# Nanobody variants against the chromophore lyase CpcS/CpeS

The target was the cyanobacterial chromophore lyase CpcS/CpeS: MADLSGTWLGTYWQEGVPTRFEATLLQSGNTLTGRILDDNYLGEASLTGEVVGRRISFVKRYLTGSHHSISYTGTVSESEDFMQGQWSISRVGSGSWEAHRGGENLMVELQTRLADRVPASVGASALSQ

The starting binder was a 124-residue nanobody: EVQLLESGGGEVQPGGSLRLSCAASGFTSKVYDDSWYRQAPGKQREWVSIITSRGETSYAESVKGRFTISRDNAKNTLYLQMSSLRAEDTAVYYCARRTEDSPPYFHPSEGPYWGQGTLVTVKP

Computed backbone of the complex, before any changes:
């Protein structure tokens, strides 16, 4: 059983544009809760979800603005220090994300290196919610 | 009313430099992301660079190391310093701003505020 509690430093891509984020996760059994802070105008979001084996699935909901929700799914590496997957907004669009486990010292150079990948993006055309 | 106005475009030789400016006016939000995009003839608009509300910068791979985005919040002005210019950099360059007042990018009618564009031509 993976234990994903702690600080994670990640990037998600929307139409080719990267956004760095910082997540603080708390795992209890299969249940995952937490908080995400995007490095953009959208800001802070809550996280709820689950971990089964090395599969992670959660809903991210921004705390201000439109309060829209995003589905995240992904896979946790065997070493439990890396995750990657897809985000989606129903009938609107999707993209990729990845995250690396942060240390207690959130070192800038590590965060910069982890955000270096650029996956393909998917355009959005419709709104739900 | 909000407005974004680009300037600084023009003709330049390969290897040359240009500095683009984008003057923002009428915005009331204090939290915003600013970006540069470009559109070459016959191609889709592509993202070039972003500077976030927290000051973090990111670049498209094709311009990394050659372009630098910056912002002077006191002058409400966004910049793009371009150097080592190449023929493939020829395009209309657009600035864009997202704020709490702009809709999240999840609806076809929603998106950032856009400028009118400024033409950069790198001679072959």
């Amino acid at each position: 059983m993976a234990d994903l509690s702690g600080t994670w430093l990640g990037t998600y891509w929307q139409e080719g544009v990267p956004t760095r984020f910082e997540a603080t996760l708390l795992q209890s059994g299969n249940t995952l809760t937490g908080r995400i802070l995007d490095d953009n105008y959208l800001g802070e979001a809550s996280l709820t979800g689950e971990v089964v084996g090395r599969r992670i699935s959660f809903v991210k909901r921004y705390l201000t603005g439109s309060h829209h929700s995003i589905s995240y799914t992904g896979t946790v590496s065997e070493s439990e220090d890396f995750m990657q997957g897809q985000w989606s907004i129903s009938r609107v669009g999707s993209g990729s994300w990845e995250a690396h486990r942060g240390g207690e010292n959130l070192m800038v150079e590590l965060q910069t290196r982890l955000a270096d990948r650029v996956p393909a993006s998917v355009g959005a055309s419709a709104l739900s919610q | 009313e909000v407005q974004l106005l680009e300037s600084g475009g023009g003709e330049v030789q390969p290897g040359g430099s240009l500095r683009l400016s984008c003057a923002a006016s009428g915005f009331t939000s204090k939290v915003y992301d600013d970006s540069w995009y470009r559109q070459a003839p016959g191609k889709q608009r592509e993202w070039v660079s972003i500077i976030t509300s927290r000051g973090e910068t990111s670049y498209a791979e094709s311009v990394k190391g050659r372009f630098t985005i910056s912002r002077d919040n006191a002058k409400n002005t966004l910049y793009l310093q371009m150097s080592s210019l190449r023929a493939e950099d020829t395009a209309v360059y657009y600035c864009a701003r997202r704020t709490e007042d702009s809709p999240p990018y999840f609806h076809p009618s929603e998106g950032p505020y856009w400028g009118q564009g400024t033409l950069v031509t790198v001679k072959p």

Residues are numbered sequentially along each chain, not by an antibody scheme. All structures and binding effects here came from computation, not experiment.

The site combined strands and loops. The target's D39, N40 and Y41 offered an acid, an amide and an aromatic ring on one loop, near its strand residues V17, P18 and R20. At the start, the binder's V31, D33 and R98 gathered around target Y41, while CDR2 faced target D39. Framework W47 covered target V17 and P18, and CDR3's F106 reached target H68.

## 1. V31->I and P104->G

V31 in CDR1 rested against target Y41, and P104 in CDR3 grazed target Y41 and S66. The model suggested that V31->I with P104->G left affinity lower than before, so the starting design stayed. No reliable pose emerged. Isoleucine may have crowded the ring, or glycine may have loosened CDR3.

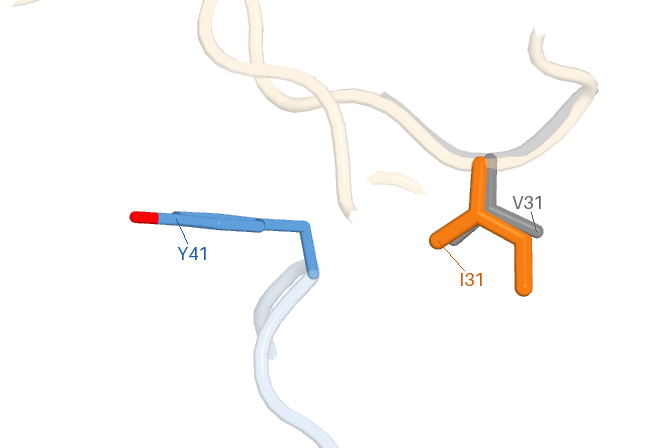
V31->I beside target Y41 in the earlier pose, with the old side chain gray, the new one orange and the target blue. Throughout, dashed lines are the polar contacts of just the one model drawn; a bond that most other predictions lack is treated as absent in the text.

## 2. E100->D and H107->R

Both mutations lay in CDR3, where E100 brushed target Y41 and H107 had no lasting contact. For this pair, the model expected binding to rise, and it became the best design so far.

In a shifted pose, R107 formed a salt bridge with target E15 and a hydrogen bond to the backbone of target V92. Binder P108 now met target Q14, and binder S109 hydrogen-bonded to target E15. D100 still only brushed the tyrosine. A long, positive side chain reaching an acidic loop seems the likelier explanation, although neither mutation was tested alone.

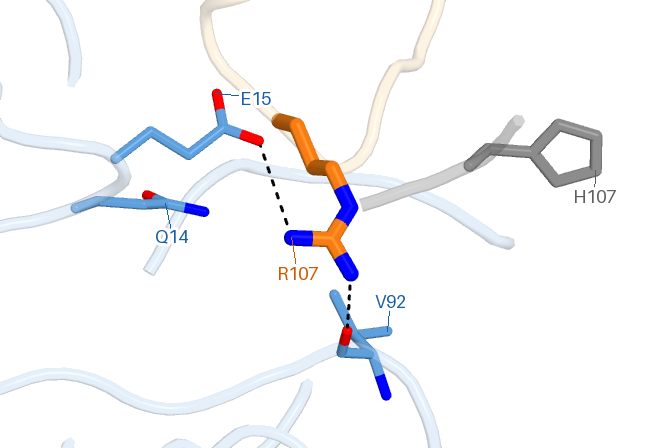
H107->R with target Q14, E15 and V92, the old binder overlaid on the new pose.

## 3. S58->T and S102->G

S58 in CDR2 lay against target P18, while S102 in CDR3 had no regular partner. Following S58->T and S102->G, the complex was predicted to show severely impaired binding, and both were dropped. The binder could not be placed with confidence. A branched side chain may have fitted poorly against the proline, or glycine may have made CDR3 too mobile.

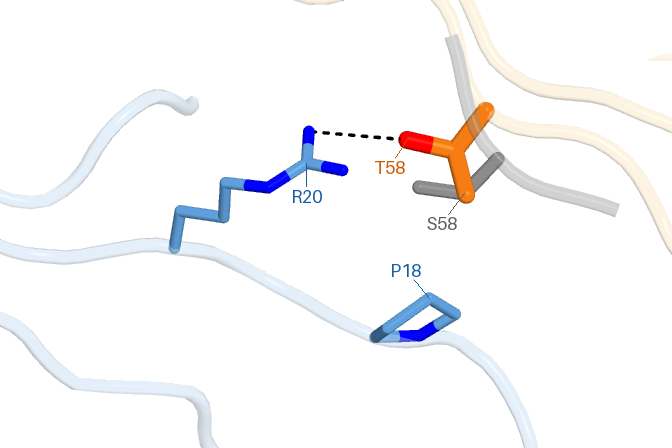
S58->T beside target P18 and R20.

## 4. T99->V

T99 in CDR3 made only glancing contact with target Y41. In this model, T99->V appeared to leave the binder far worse at binding, with no dependable pose, so threonine stayed. Valine has nearly the same shape but replaces a hydroxyl with a methyl, which suggests that nonpolar bulk was unwelcome at the base of the loop.

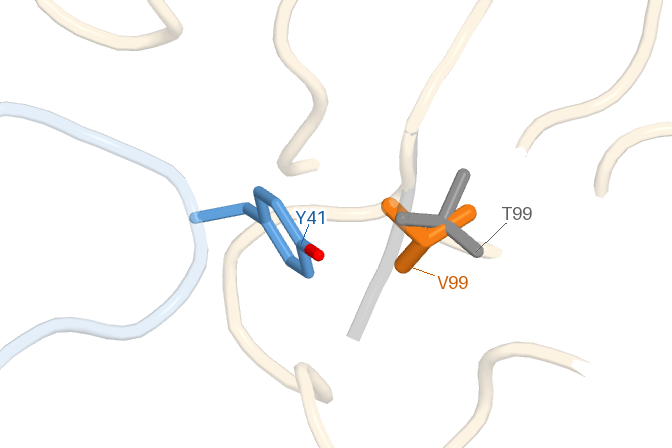
T99->V beside target Y41, in the earlier pose.

## 5. R54->K

R54 in CDR2 lay across target L37 and D39. The model suggested that R54->K left affinity much lower than before, and it was not kept. No clear pose remained. Since lysine preserves the charge, arginine's reach or its flat guanidinium group probably mattered.

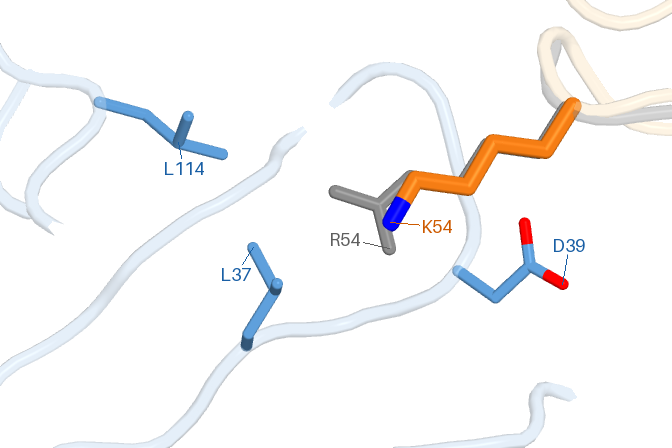
R54->K with target L37, D39 and L114, in the earlier pose.

## 6. D100->W and S102->F

This design put two aromatics into CDR3, where D100 skimmed target Y41 and S102 made no consistent contact. For these mutations, the model expected binding to fall sharply, and neither was retained. With no trustworthy pose, I can only suspect that one or both rings disturbed the loop's shape.

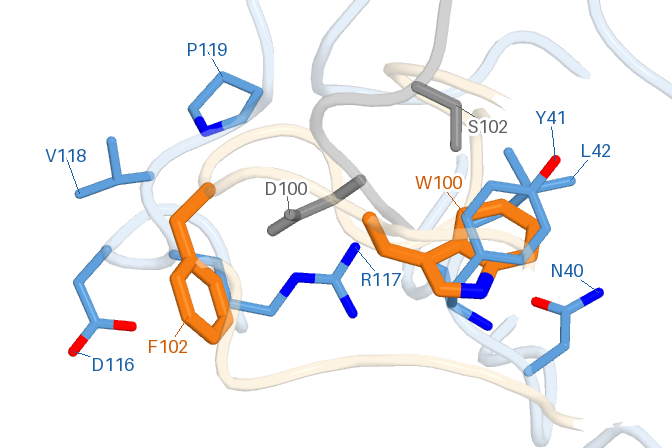
D100->W and S102->F with target N40 to L42 and D116 to P119, in the earlier pose.

## 7. R54->G and R107->F

Binder R54 touched target L37 and D39, while binder R107 engaged target E15 and the V92 backbone. Following R54->G and R107->F, the complex showed greatly impaired predicted binding and no settled pose, so both arginines stayed. Glycine offers no side chain to pack and phenylalanine cannot form a salt bridge, so either loss could have contributed.

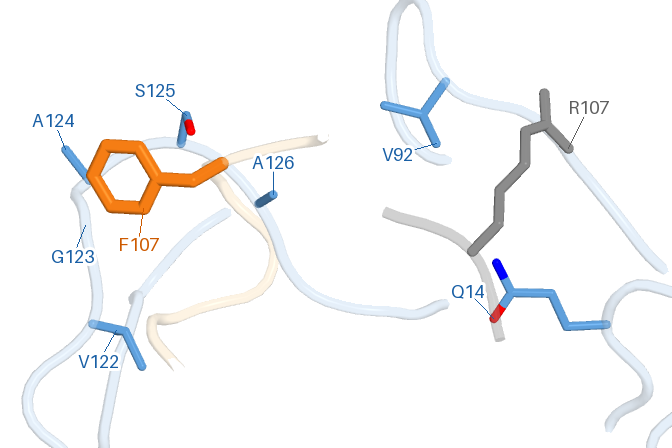
R107->F with target Q14, V92 and V122 to A126, in the earlier pose.

## 8. E56->S and T99->G

E56 in CDR2 formed a salt bridge with target R20 but also sat close to the negative target D39. Binder T99 grazed target Y41. In this model, E56->S with T99->G appeared to leave the binder better at binding, and both joined D100 and R107 in the best design so far.

S56 hydrogen-bonded to target D39, while G99 remained a marginal contact. The pose shifted, giving binder S53 a hydrogen bond to the target N40 backbone and separating binder W47, I50 and F106 from target G16, V17 and V92, respectively. Trading repulsion for a hydrogen bond plausibly outweighed the lost salt bridge, though glycine may also have helped CDR3 settle.

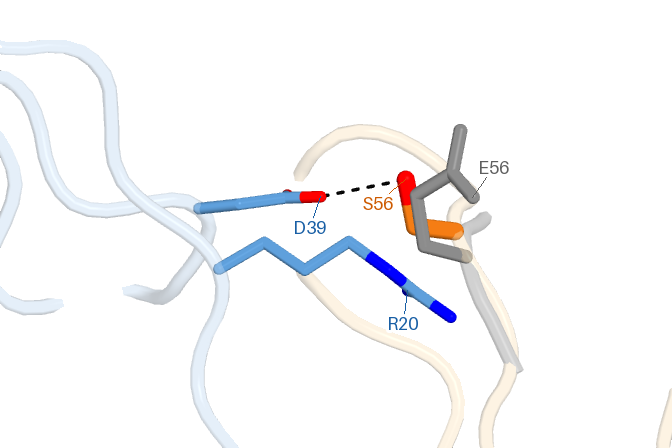
E56->S with target R20 and D39.

## 9. D33->N and R107->Y

D33 in CDR1 nestled against target N40 and Y41 and hydrogen-bonded to the latter's backbone. Binder R107 now leaned on target V92. The model suggested that D33->N with R107->Y left affinity far lower, and the pair was discarded. No convincing pose showed why, but each mutation removed a charge and altered the hydrogen-bonding groups available.

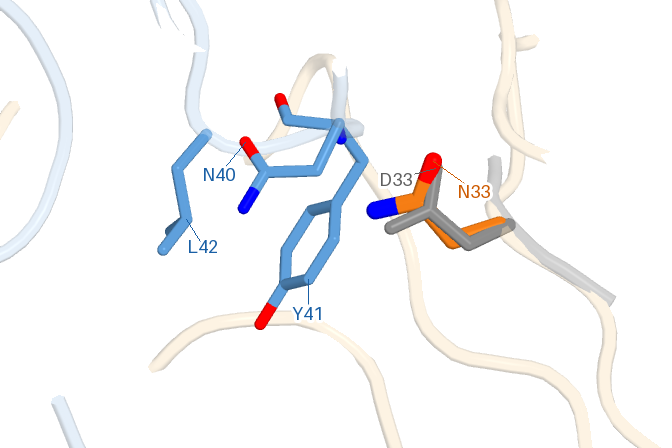
D33->N with target N40, Y41 and L42, in the earlier pose.

## 10. D33->Y and R107->L

Here tyrosine replaced the aspartate bonded to target Y41's backbone, and leucine replaced the arginine beside target V92. For this combination, the model expected binding to fall steeply, and it was set aside. The binder's placement was uncertain. A ring may have been too large for the aspartate's niche, though the loss of arginine could also explain it.

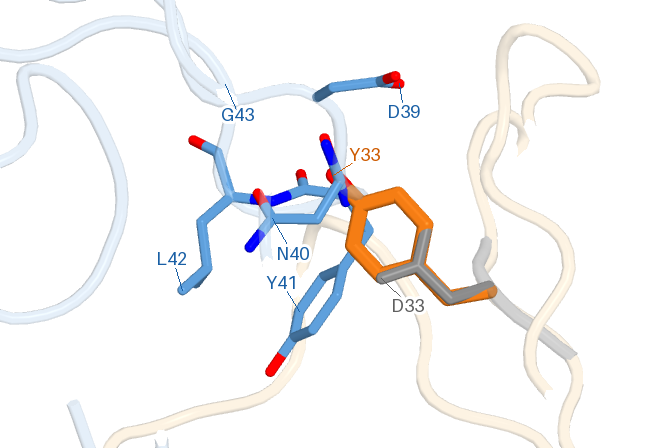
D33->Y with target D39 to G43, in the earlier pose.

## 11. Y32->R and G99->L

Y32 in CDR1 and G99 in CDR3 each made slight contact with target Y41. Following Y32->R and G99->L, the modelled complex showed badly impaired binding and no reliable pose, so neither was carried forward. Such light contacts explain little, and the mutations may instead have upset the packing of the binder's own loops.

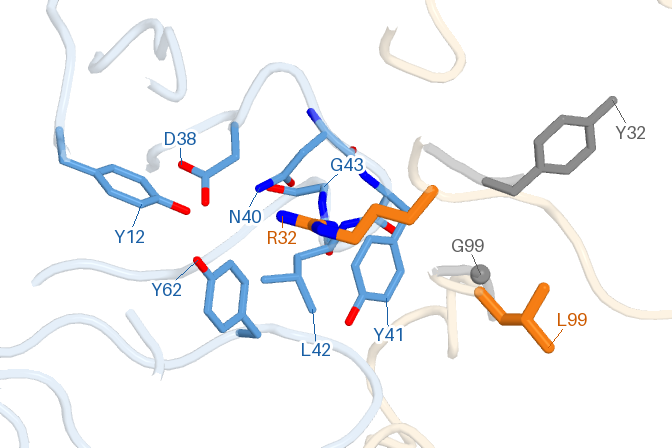
Y32->R and G99->L with target residues including N40, Y41 and Y62, in the earlier pose.

## 12. T52->H and P108->V

T52 in CDR2 hydrogen-bonded to target D39, and P108 in CDR3 just reached target E15. In this model, T52->H with P108->V appeared to leave the binder about as good at binding as before, and the best design so far stood.

The pose shifted. H52 touched target T19, D39 and N40 and hydrogen-bonded to the target P18 backbone, while V108 found no stable partner. Binder I50 and F106 regained target V17 and V92, respectively. Gains and losses presumably balanced.

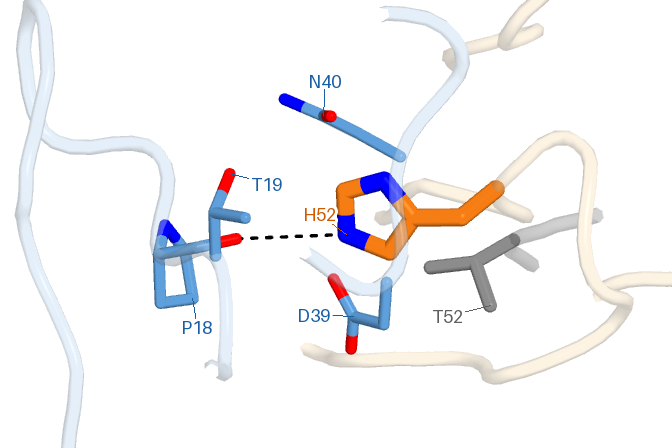
T52->H with target P18, T19, D39 and N40.

## 13. G99->E

Binder G99, at the fringe of target Y41, was mutated alone. The model suggested that G99->E left affinity much lower, with no well-defined pose, and glycine stayed. Together with the valine result, this suggests a confined position that accommodated glycine or threonine but not a longer or more hydrophobic side chain. The added charge may also have hurt.

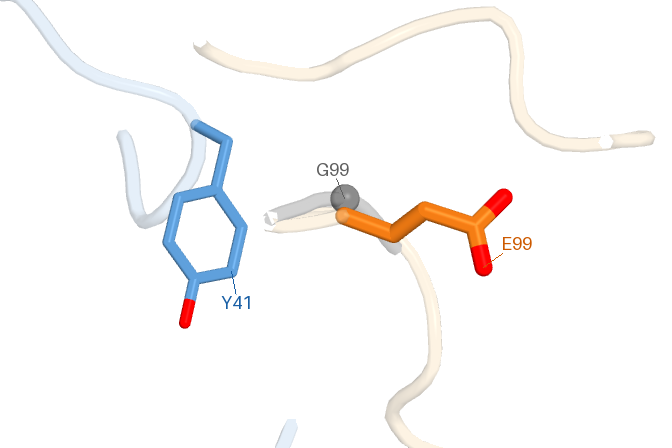
G99->E beside target Y41, in the earlier pose.

## 14. D33->N and P108->G

Binder D33 held the backbone of target Y41, and binder P108 lightly touched target E15. For D33->N with P108->G, the model expected binding to fall a long way, and both were dropped. The pose was unresolved. A second setback involving asparagine pointed toward a need for the carboxylate, but replacing proline could have loosened CDR3 independently.

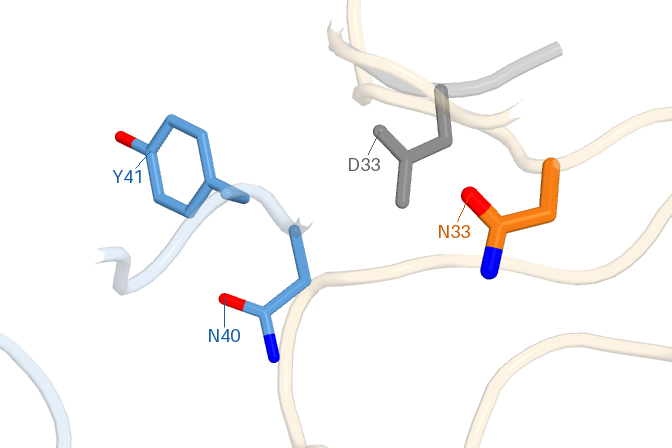
D33->N beside target N40 and Y41.

## 15. R54->G

This time binder R54, which rested on target D39, became glycine with no accompanying mutation. Following R54->G, the complex was predicted to show heavily impaired binding, so arginine remained. The binder took a different pose, with G54 only skimming target F82, E98 and H100. As with lysine, the likely lesson is that arginine helped locate CDR2 over the acidic loop.

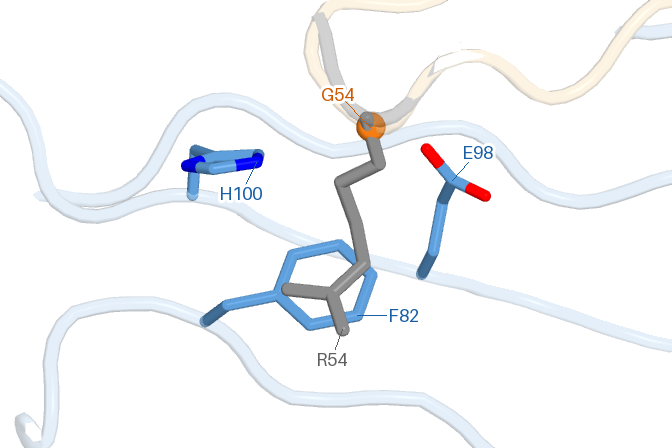
R54->G with target F82, E98 and H100, the old binder overlaid on the new pose.

## 16. D33->A and D100->V

Two binder aspartates became nonpolar: D33, seated against target N40 and Y41, and D100, at the edge of that tyrosine. In this model, the pair appeared to leave the binder much worse at binding, and it was rejected. There was no firm pose to inspect. Alanine cannot make a side-chain hydrogen bond, a plausible cause, although valine's share is unknown.

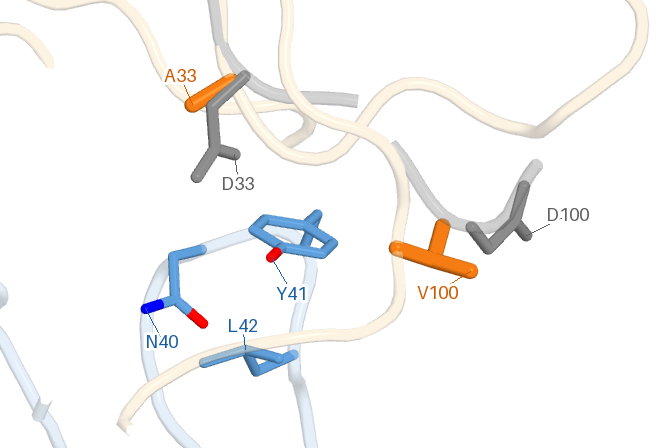
D33->A and D100->V with target N40, Y41 and L42, in the earlier pose.

## 17. F106->L

F106 in CDR3 lay against target L42 and Y62. The model suggested that F106->L left affinity higher than before, making this the best design so far.

In a shifted pose, L106 packed against target H68 and V92, and its backbone hydrogen-bonded to target Q14. Binder R98 gained a hydrogen bond to target Y41, and binder W47 and R107 recovered contact with target G16 and E15, respectively. Binder S53 lost its bond to target N40. The smaller, still hydrophobic leucine probably let CDR3 seat more snugly.

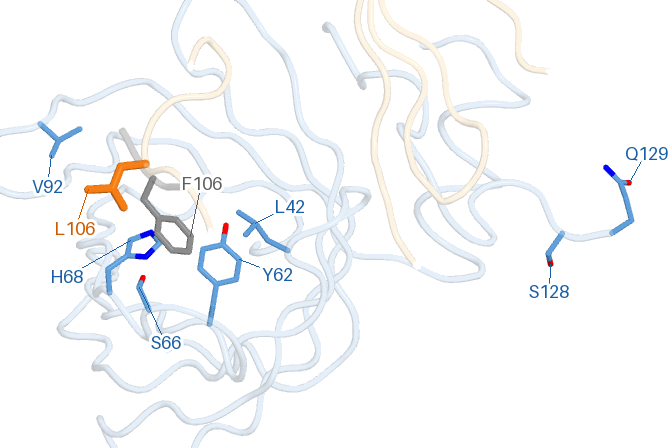
F106->L with target residues including L42, Y62, H68 and V92.

## 18. S56->P and G99->Y

Binder S56 hydrogen-bonded to target D39, and binder G99 hardly met target Y41. For S56->P with G99->Y, the model expected binding to fall sharply, and neither was kept. No credible pose resulted. Proline removes the hydroxyl and constrains the backbone, while tyrosine may have overfilled the base of CDR3.

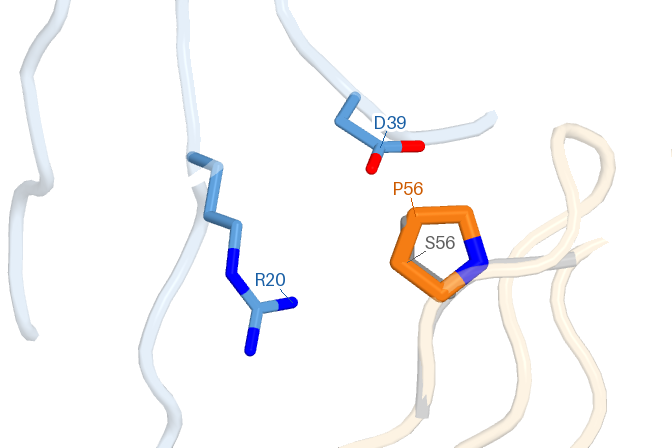
S56->P with target R20 and D39, in the earlier pose.

## What this target wants from a binder

Design 17 was the best overall, carrying E56->S, T99->G, E100->D, F106->L and H107->R. It was predicted to bind far better than the start, through a confidently modelled interface.

Its sequence was: EVQLLESGGGEVQPGGSLRLSCAASGFTSKVYDDSWYRQAPGKQREWVSIITSRGSTSYAESVKGRFTISRDNAKNTLYLQMSSLRAEDTAVYYCARRGDDSPPYLRPSEGPYWGQGTLVTVKP

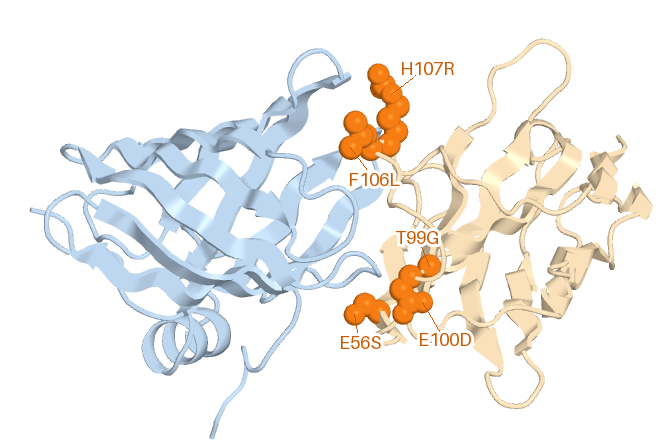
The final complex, with the target pale blue, the binder pale orange and side chains that differ from the start as orange spheres.

Around target Y41, the predictions favored packing from binder V31 and hydrogen bonds from binder D33, R98 and the Y105 backbone. Every replacement of D33 fared badly, though always alongside another mutation. At target D39, they favored arginine at binder position 54, flanked by neutral hydrogen-bonding groups at 52 and 56. Histidine at 52 was tolerated in one pair.

Across the target's Q14 to P18 stretch, the favored binder packed with W47, S58 and P108, and met target E15 with positive R107 and polar S109. Leucine was preferred to phenylalanine at binder position 106, where it met target H68 and V92.

The predictions argued against replacing binder R54, even with lysine, and against bulky, hydrophobic or acidic residues at binder position 99. That position hardly contacted the target, yet single mutations there sharply lowered predicted binding, so it is best kept small.